Our target is an NTF2 domain-containing protein from the fungal group Dothideomycetidae, or possibly one domain of it. The site spans a helical face, the strands beside it and a nearby loop. Our binder is a 75-residue helical miniprotein.

Here is the target: MAAALGEDVLVRVSANAAETFTDAYYVALTSARGSLPDYYVPKTVLPSGKLLPQISYNGTVVSDPDDFSNTYTTQMPYTFFEIQSVNAHVLNPALAPLDKAAKPKEQELNMSILVQVSGYVRLIERKEGPMRAFSDTLVLVPNKEEAGAKGKGKTGEGKSWLIQNQNFRFVV

And here is the starting binder: SAEFERLFSELMEFLEEAARENGVEGPITLEEMTDEEFEQFFRMYEELSESMLKNNASKEEFARYRQLLRRVTGQ

Predicted starting complex, target first:
């Protein structure tokens, strides 16, 4: 069991997860902001007292995904993202203990991923506007309630990966 | 998906008509639209975006979406 996932599988899975997640996430942030909370772990208080999801916007802690989206919408109603790079690193390759009968897909979802995104966002006020460089650092964790791709039923919109931590900032 | 193709085609037809109405040869940019056209573009763009996310758009569909946006924003 310990050798079921090689380093090349971990790299491939994490890179694909990061690419797929970021393809959708910035579209949601741009033009489907009502669905933004679906990209984050459910609100929870850890035994340590720490609150999740943990979100930071330009150095300021944001209470939850709706507050992040509302701040964005109020200040910058029209944005377009141009992603320049997405770098993925497996942060914890053995996030939780797995049953000996765990299937390969369950094993592939048993990691946390550090994703570093950089690029530009065009801030459009009246058909044109400035571009700003941005950086977004994400920790992605598996969506336990989705159980991978098996949840295509009535809750089948679930995502395989969710944001646990985010640090979004404009870069000068 | 059939819904992506329908919505994307409607948006492309809108852009082509906007180009004709504004005397633009080639792809129209947001700056070249009237205010009414700009607002309609965003309504259609938002509808397409919501559909893409709801239906788990493919990598190819995201690529076409991004290329369209680069074109209308002058990138």
């Amino acid at each position: 069991m310990a050798a079921a996932l090689g380093e090349d599988v971990l790299v491939r899975v994490s890179a694909n997860a990061a690419e797929t997640f970021t393809d959708a996430y910035y579209v949601a942030l741009t033009s489907a902001r009502g669905s933004l909370p679906d990209y984050y772990v459910p609100k929870t208080v850890l035994p340590s007292g720490k609150l999740l999801p943990q979100i930071s916007y330009n150095g300021t802690v944001v209470s939850d995904p709706d507050d992040f989206s509302n701040t964005y919408t109020t200040q910058m109603p029209y944005t377009f993202f141009e992603i320049q790079s997405v770098n993925a690193h497996v942060l914890n390759p053995a996030l939780a203990p797995l049953d000996k009968a765990a299937k390969p897909k369950e094993q592939e979802l048993n990691m946390s991923i550090l994703v570093q995104v950089s690029g530009y966002v065009r801030l459009i006020e009246r058909k044109e506007g400035p571009m700003r460089a941005f950086s977004d650092t994400l920790v992605l964790v598996p969506n336990k309630e989705e159980a991978g791709a098996k949840g295509k039923g009535k809750t089948g919109e679930g995502k395989s990966w969710l944001i646990q931590n985010q640090n979004f900032r404009f870069v000068v | 998906s059939a819904e992506f193709e329908r919505l994307f085609s409607e948006l492309m037809e809108f852009l082509e008509e906007a180009a004709r109405e504004n005397g633009v040869e080639g792809p129209i940019t947001l700056e070249e639209m009237t205010d009414e056209e700009f607002e309609q573009f965003f309504r259609m763009y938002e509808e397409l975006s919501e559909s893409m996310l709801k239906n788990n758009a493919s990598k190819e569909e995201f690529a076409r979406y991004r290329q369209l946006l680069r074109r209308v924003t002058g990138q």

Every structure and binding effect you will hear about is computed rather than measured, and could be mistaken. Each design edits the best binder so far, which I call the template. Edited residues always belong to the binder, and the residues they touch to the target.

We begin with glutamine in place of Glu50, which grazes Ser31 and Ala32 from helix 2, and methionine in place of Leu69, which rests on Phe80 from helix 3. This mutant should bind less avidly than the template. It has no reliable pose, so contacts cannot explain why.

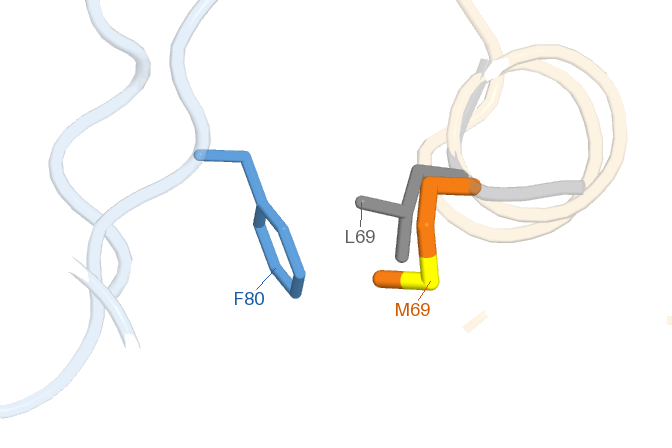
Methionine replacing Leu69 near target Phe80, overlaid on the template's pose, with the old side chain gray, the new one orange and target residues blue. In every panel, a dashed line is a polar contact in that particular model; the text goes by what most predictions agree on, which may be fewer bonds.

Next come glutamate in place of Met33, whose backbone hydrogen-bonds to Lys127; tyrosine in place of Phe41, which brushes Phe80; and glycine in place of Thr73, which lies against Phe80 and Arg122. The predicted verdict is greatly reduced binding. The pose is uncertain, though glycine may both remove a contact and loosen helix 3.

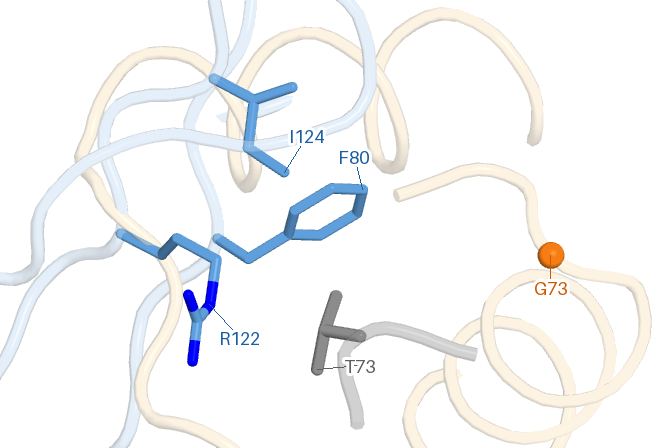
Glycine replacing Thr73, overlaid on the template's pose, with target Phe80, Arg122 and Ile124.

Now take leucine in place of Glu50, tyrosine in place of Thr73, and phenylalanine in place of Gln75. The old residues sit by Ser31, Phe80 and Met131, respectively. If tested, this design is expected to come out far behind the template. It finds no convincing placement; perhaps two new rings crowd the binder's tail.

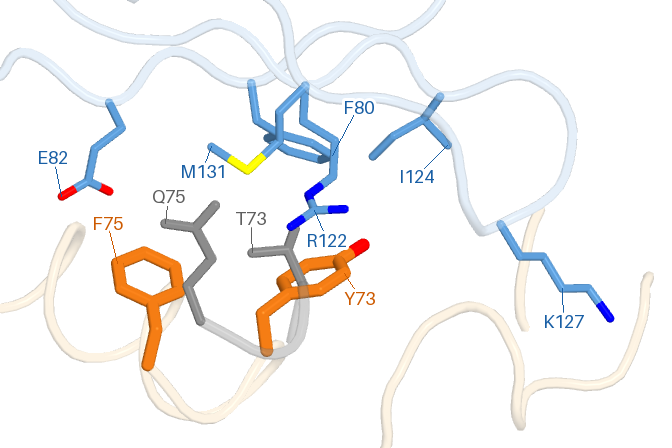
Tyrosine at 73 and phenylalanine at 75, overlaid on the template's pose, near target Phe80, Arg122 and Met131.

Consider tryptophan in place of Thr34, which skims Lys127; phenylalanine in place of Leu53, which nestles against Ala24, Val27 and Ala28; and leucine in place of Gln75, beside Met131. With these in place, the modelled binder appears to underperform the template badly. Without a trustworthy pose, we can only suspect that the added bulk fits poorly.

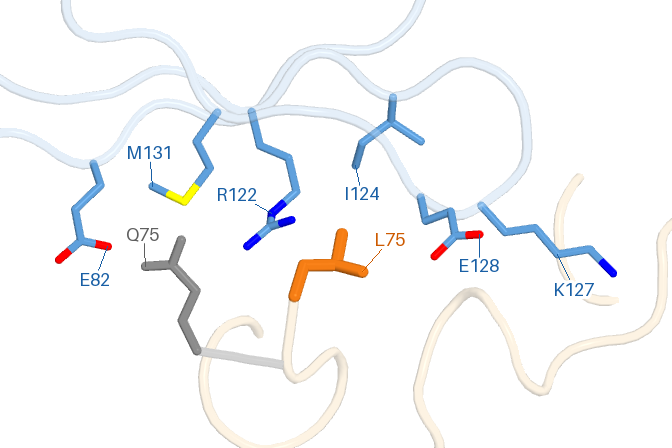
Leucine replacing Gln75, overlaid on the template's pose, near target Glu82, Arg122 and Met131.

Then we have proline in place of Glu31, which sits against the like-charged Glu128, and phenylalanine in place of Arg66, which forms a salt bridge with Asp23. This variant behaves, in the prediction, as a severely compromised binder. Its pose is unresolved, but phenylalanine cannot pair with aspartate, and proline may constrain the loop.

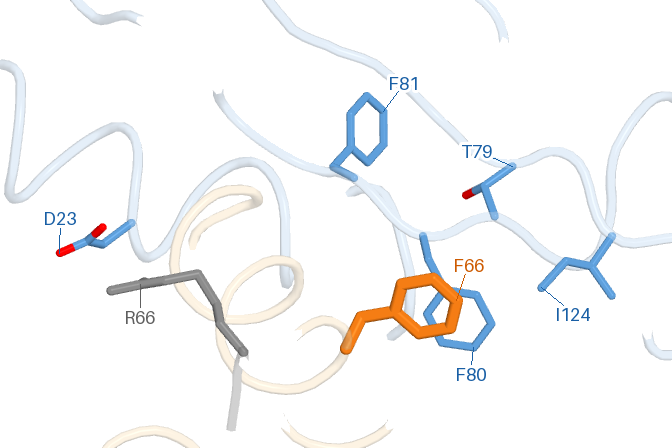
Phenylalanine replacing Arg66, overlaid on the template's pose, near target Asp23 and Phe80.

Now we put arginine in place of Leu30, which touches Phe80; arginine in place of Glu31, beside Glu128; and histidine in place of Tyr45, which leans on Thr30 and Phe80. These edits greatly boost predicted affinity, and all three enter the template. Arg30 hydrogen-bonds to the backbone of target Ile124 and Glu125, despite lying near the positive Lys127. Arg31 forms a salt bridge with Glu128, and His45 hydrogen-bonds to Ser31, while the binder's Asp35 loses its bridge to Lys127. Turning repulsion into attraction at 31 is an appealing explanation, but the three edits share the credit.

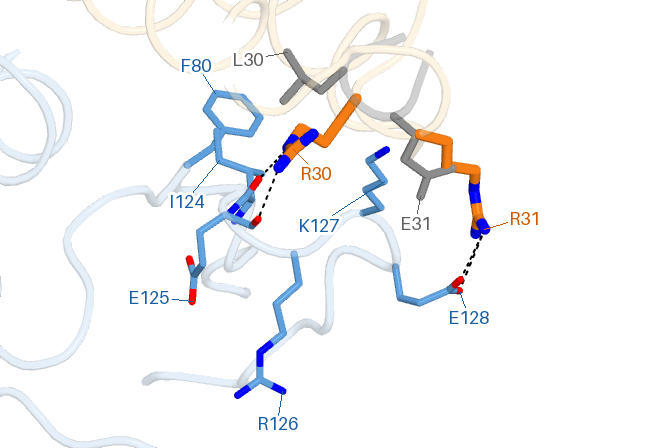
Arginines replacing Leu30 and Glu31, with target Phe80 and Ile124 through Glu128.

Our next design has glycine in place of Ser9, which makes no lasting target contact from helix 1; methionine in place of Leu69, on Phe80; and aspartate in place of Thr73, now against Phe80 and Ile124. This mutant should bind less avidly than the template. Met69 keeps Phe80 and Asp73 gains a salt bridge with Arg122, but the binder's Arg30 lets go of Ile124, and its Phe38 leaves Tyr78. Those losses, or a helix weakened by glycine, may outweigh the new bridge.

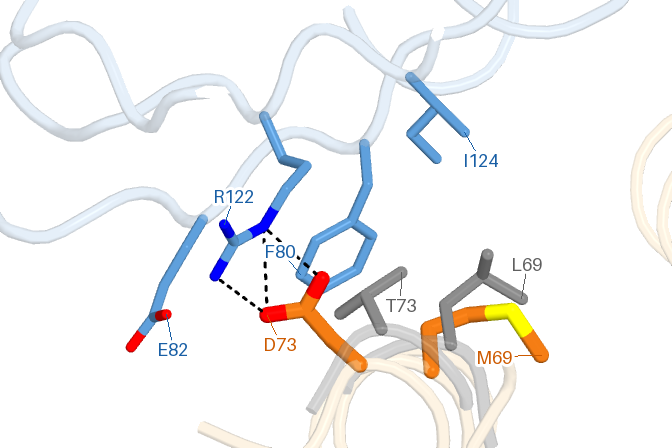
Aspartate at 73 and methionine at 69, with target Phe80, Glu82, Arg122 and Ile124.

We turn to proline in place of Lys59, the salt-bridge partner of Glu19, with methionine again in place of Leu69, on Phe80. The computed verdict is sharply reduced binding. No dependable pose emerges, though proline removes the positive charge and could disturb helix 3.

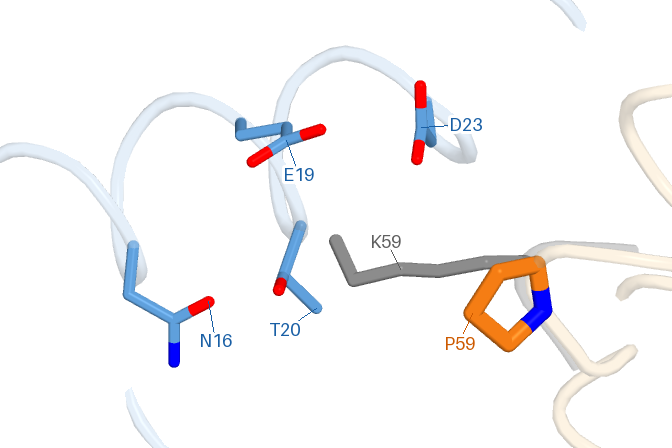
Proline replacing Lys59, overlaid on the template's pose, near target Glu19 and Asp23.

Now try aspartate in place of Met33, backbone-bonded to Lys127; glutamine in place of Gly74, which has no regular partner; and threonine in place of Gln75, just reaching Glu82 and Arg122. If tested, this design is predicted to finish far behind the template. Its placement is unclear. Both designs with an acid at 33 fare badly, although each carries other edits.

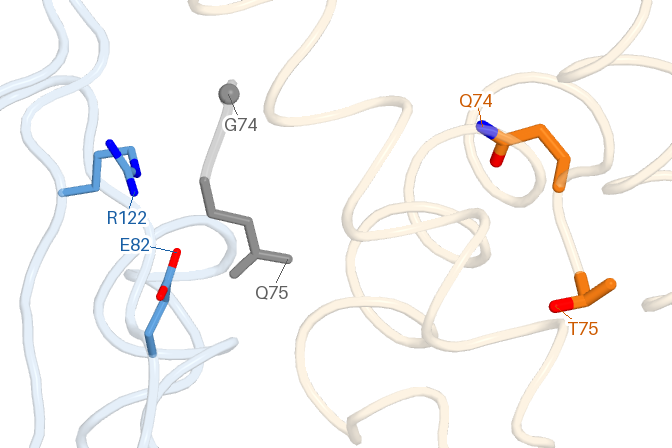
Glutamine at 74 and threonine at 75, overlaid on the template's pose, with target Glu82 and Arg122.

Here is glycine in place of Ser49, which lightly touches Val27 and Ser31, with aspartate in place of Thr73, against Phe80 and Ile124. With this pair in place, the modelled binder appears to fall far short of the template. There is no reliable pose to explain the drop.

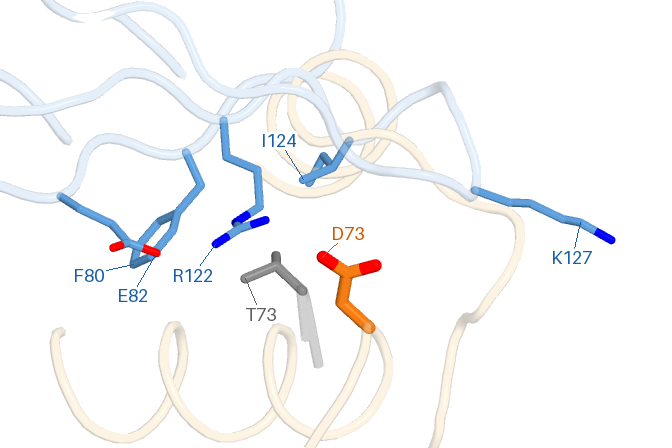
Aspartate replacing Thr73, overlaid on the template's pose, near target Phe80, Arg122 and Ile124.

Take those same edits, glycine in place of Ser49 and aspartate in place of Thr73, and add methionine in place of Leu69, on Phe80. This variant behaves as an improved binder in the prediction, and becomes the template. Gly49 remains at the margin, Met69 lies on Phe80, and Asp73 pairs with Arg122. The binder's Arg30 shifts its backbone hydrogen bonding to Lys127 and approaches Arg122.

Notice that methionine alone separates this design from the previous one, so here it makes the difference. Yet it also appears in three losing designs. Perhaps its flexible chain suits Phe80 particularly when 49 and 73 change too; the contacts do not settle it.

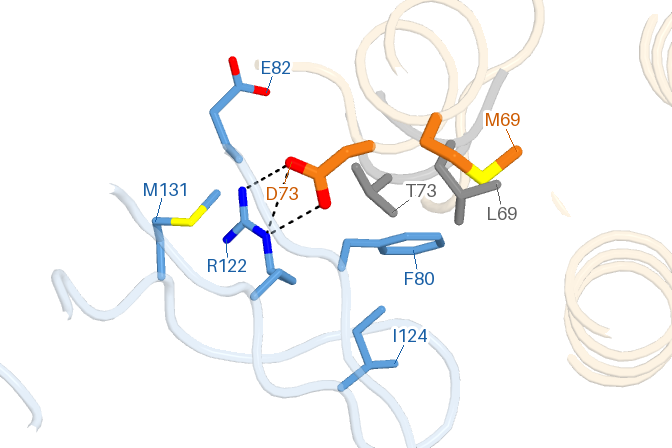
Aspartate at 73 and methionine at 69, near target Phe80, Arg122 and Met131.

Next is glutamine in place of Arg30, which touches Arg122, hydrogen-bonds to Lys127 and bridges to Glu128. With it comes lysine in place of Phe38, which sits against Phe80, Ile124 and Lys127. These edits severely compromise predicted affinity. Gln30 only grazes Ile124 and Glu128, Lys38 moves to Arg126, and the binder's Met33 loses its bond to Lys127. Trading a ring for a positive charge probably suits this greasy, lysine-flanked patch poorly, though glutamine may contribute.

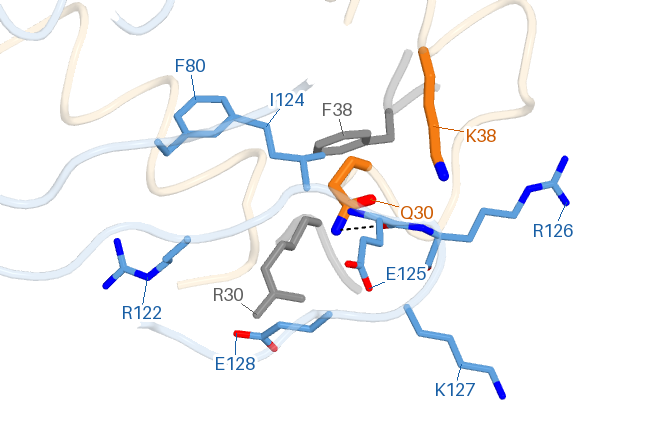
Glutamine at 30 and lysine at 38, with target Phe80, Arg122 and Ile124 through Glu128.

Now consider isoleucine in place of Phe62, which covers Asp23, Ala24 and Val27; tryptophan in place of Tyr65, also on Val27; and methionine in place of Gln75, by Met131. This mutant should bind far less avidly than the template. Its pose is doubtful, but reshaping both rings around Val27 may spoil the fit.

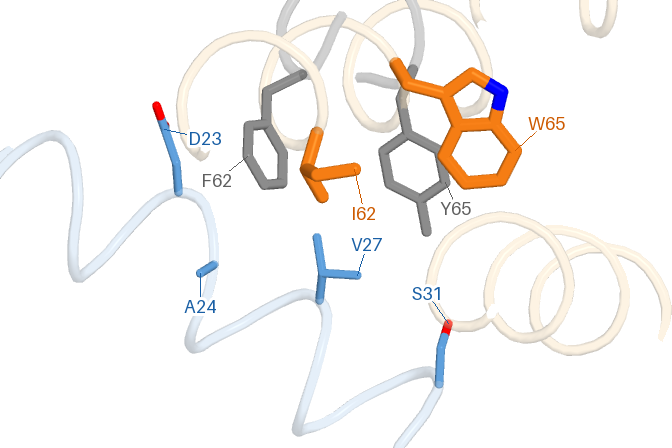
Isoleucine at 62 and tryptophan at 65, overlaid on the template's pose, with target Asp23, Ala24, Val27 and Ser31.

Then comes tyrosine in place of Arg30, which pairs with Glu128 but lies near the like-charged Arg122, and aspartate in place of Glu46, against Ser31. The predicted verdict is improved binding, and both edits are carried forward. Tyr30 settles against Ile124 and Lys127, and Asp46 keeps Ser31. The binder's Arg70 and Gln75 now reach Phe80, while its Phe41 withdraws. Tyrosine plausibly supplies a broad surface without charge repulsion, but we cannot separate its effect from that of aspartate.

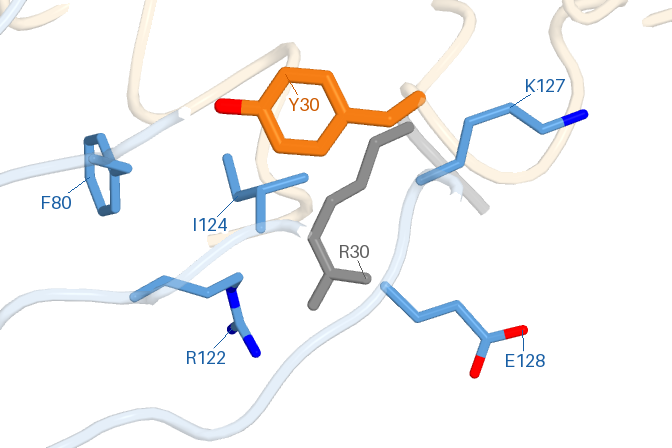
Tyrosine replacing Arg30, near target Arg122, Ile124, Lys127 and Glu128.

We move to asparagine in place of Asp46, on Ser31; tyrosine in place of Phe62, over Asp23, Ala24 and Val27; and asparagine in place of Asp73, paired with Arg122. If tested, this design is expected to trail the template. Asn46 adds a hydrogen bond to Ser31, and Tyr62 keeps the same neighbors. Asn73 offers Arg122 only a hydrogen bond, and the binder's Arg70 and Gln75 leave Phe80. Losing the salt bridge and that packing may explain the decline.

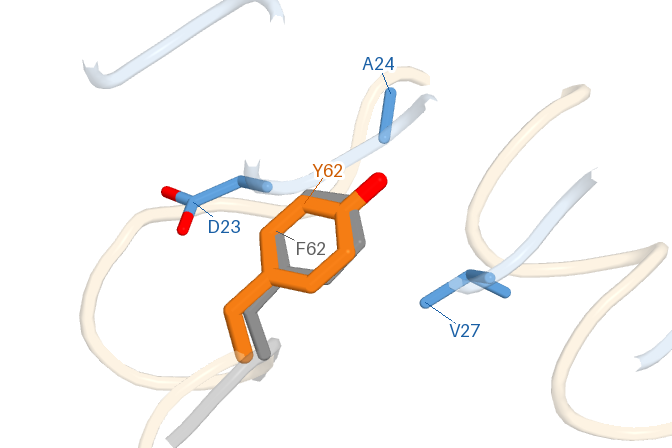
Tyrosine replacing Phe62, with target Asp23, Ala24 and Val27.

Now put isoleucine in place of Leu53, against Ala24, Val27 and Ala28, and isoleucine in place of Arg70, which lies on Phe80 and bridges to Glu82. With these in place, the modelled binder appears to underperform the template. Ile53 keeps all three neighbors, and Ile70 keeps Phe80 but loses Glu82. The binder's Asp46 gains a hydrogen bond to Ser31, while its Gln75 slips off Phe80. The missing salt bridge is a likely cost, though isoleucine also favors helices less than either original residue.

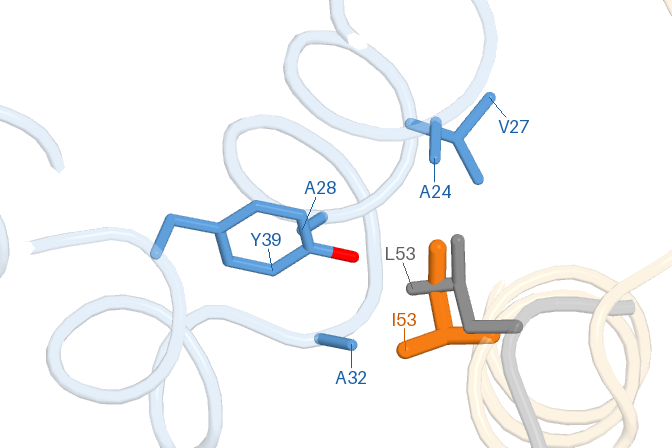
Isoleucine replacing Leu53, near target Ala24, Val27 and Ala28.

The best design overall therefore carries Tyr30, Arg31, His45, Asp46, Gly49, Met69 and Asp73. It is predicted to bind far better than the starting binder, with a confidently modelled interface.

Here is its sequence: SAEFERLFSELMEFLEEAARENGVEGPITYREMTDEEFEQFFRMHDELGESMLKNNASKEEFARYRQLMRRVDGQ

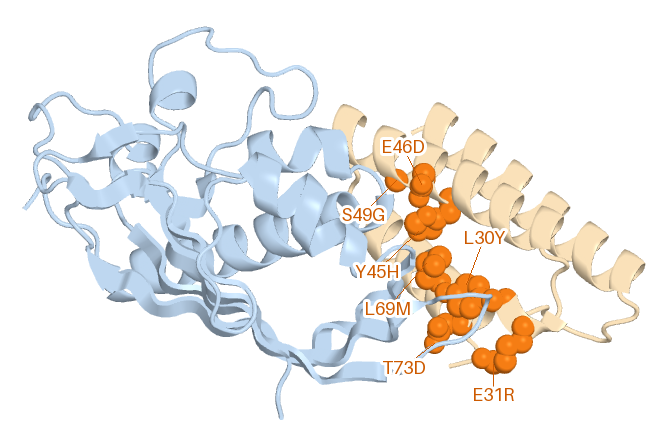
The whole final complex, with the target pale blue, the binder pale orange and side chains that differ from the start as orange spheres.

So what does this target want? The predictions favor nonpolar cover on two patches. The binder's Leu53, Phe62 and Tyr65 cover the helix around target Val27. Its Tyr30, Phe38, Phe42 and Met69 cover target Tyr78, Phe80 and Ile124, with methionine favored in the company of Gly49 and Asp73.

Around those patches, the predictions favor matched charges: the binder's Lys59 and Arg66 facing target Glu19 and Asp23, its Arg70 facing Glu82, its Asp73 facing Arg122, and its Asp35 facing Lys127, which also bonds to the backbone of binder Met33. Arg31 and His45 arrive with the largest predicted gain, but hold no steady contact in the final model.

These edits were made in groups, so the warnings are tentative. Still, the predictions argue against removing those salt bridges, introducing proline at 31 or 59, placing an acid at 33 or lysine at 38, and reshaping the side chains around target Val27. They also show that an edit that loses in one combination can be favored in another.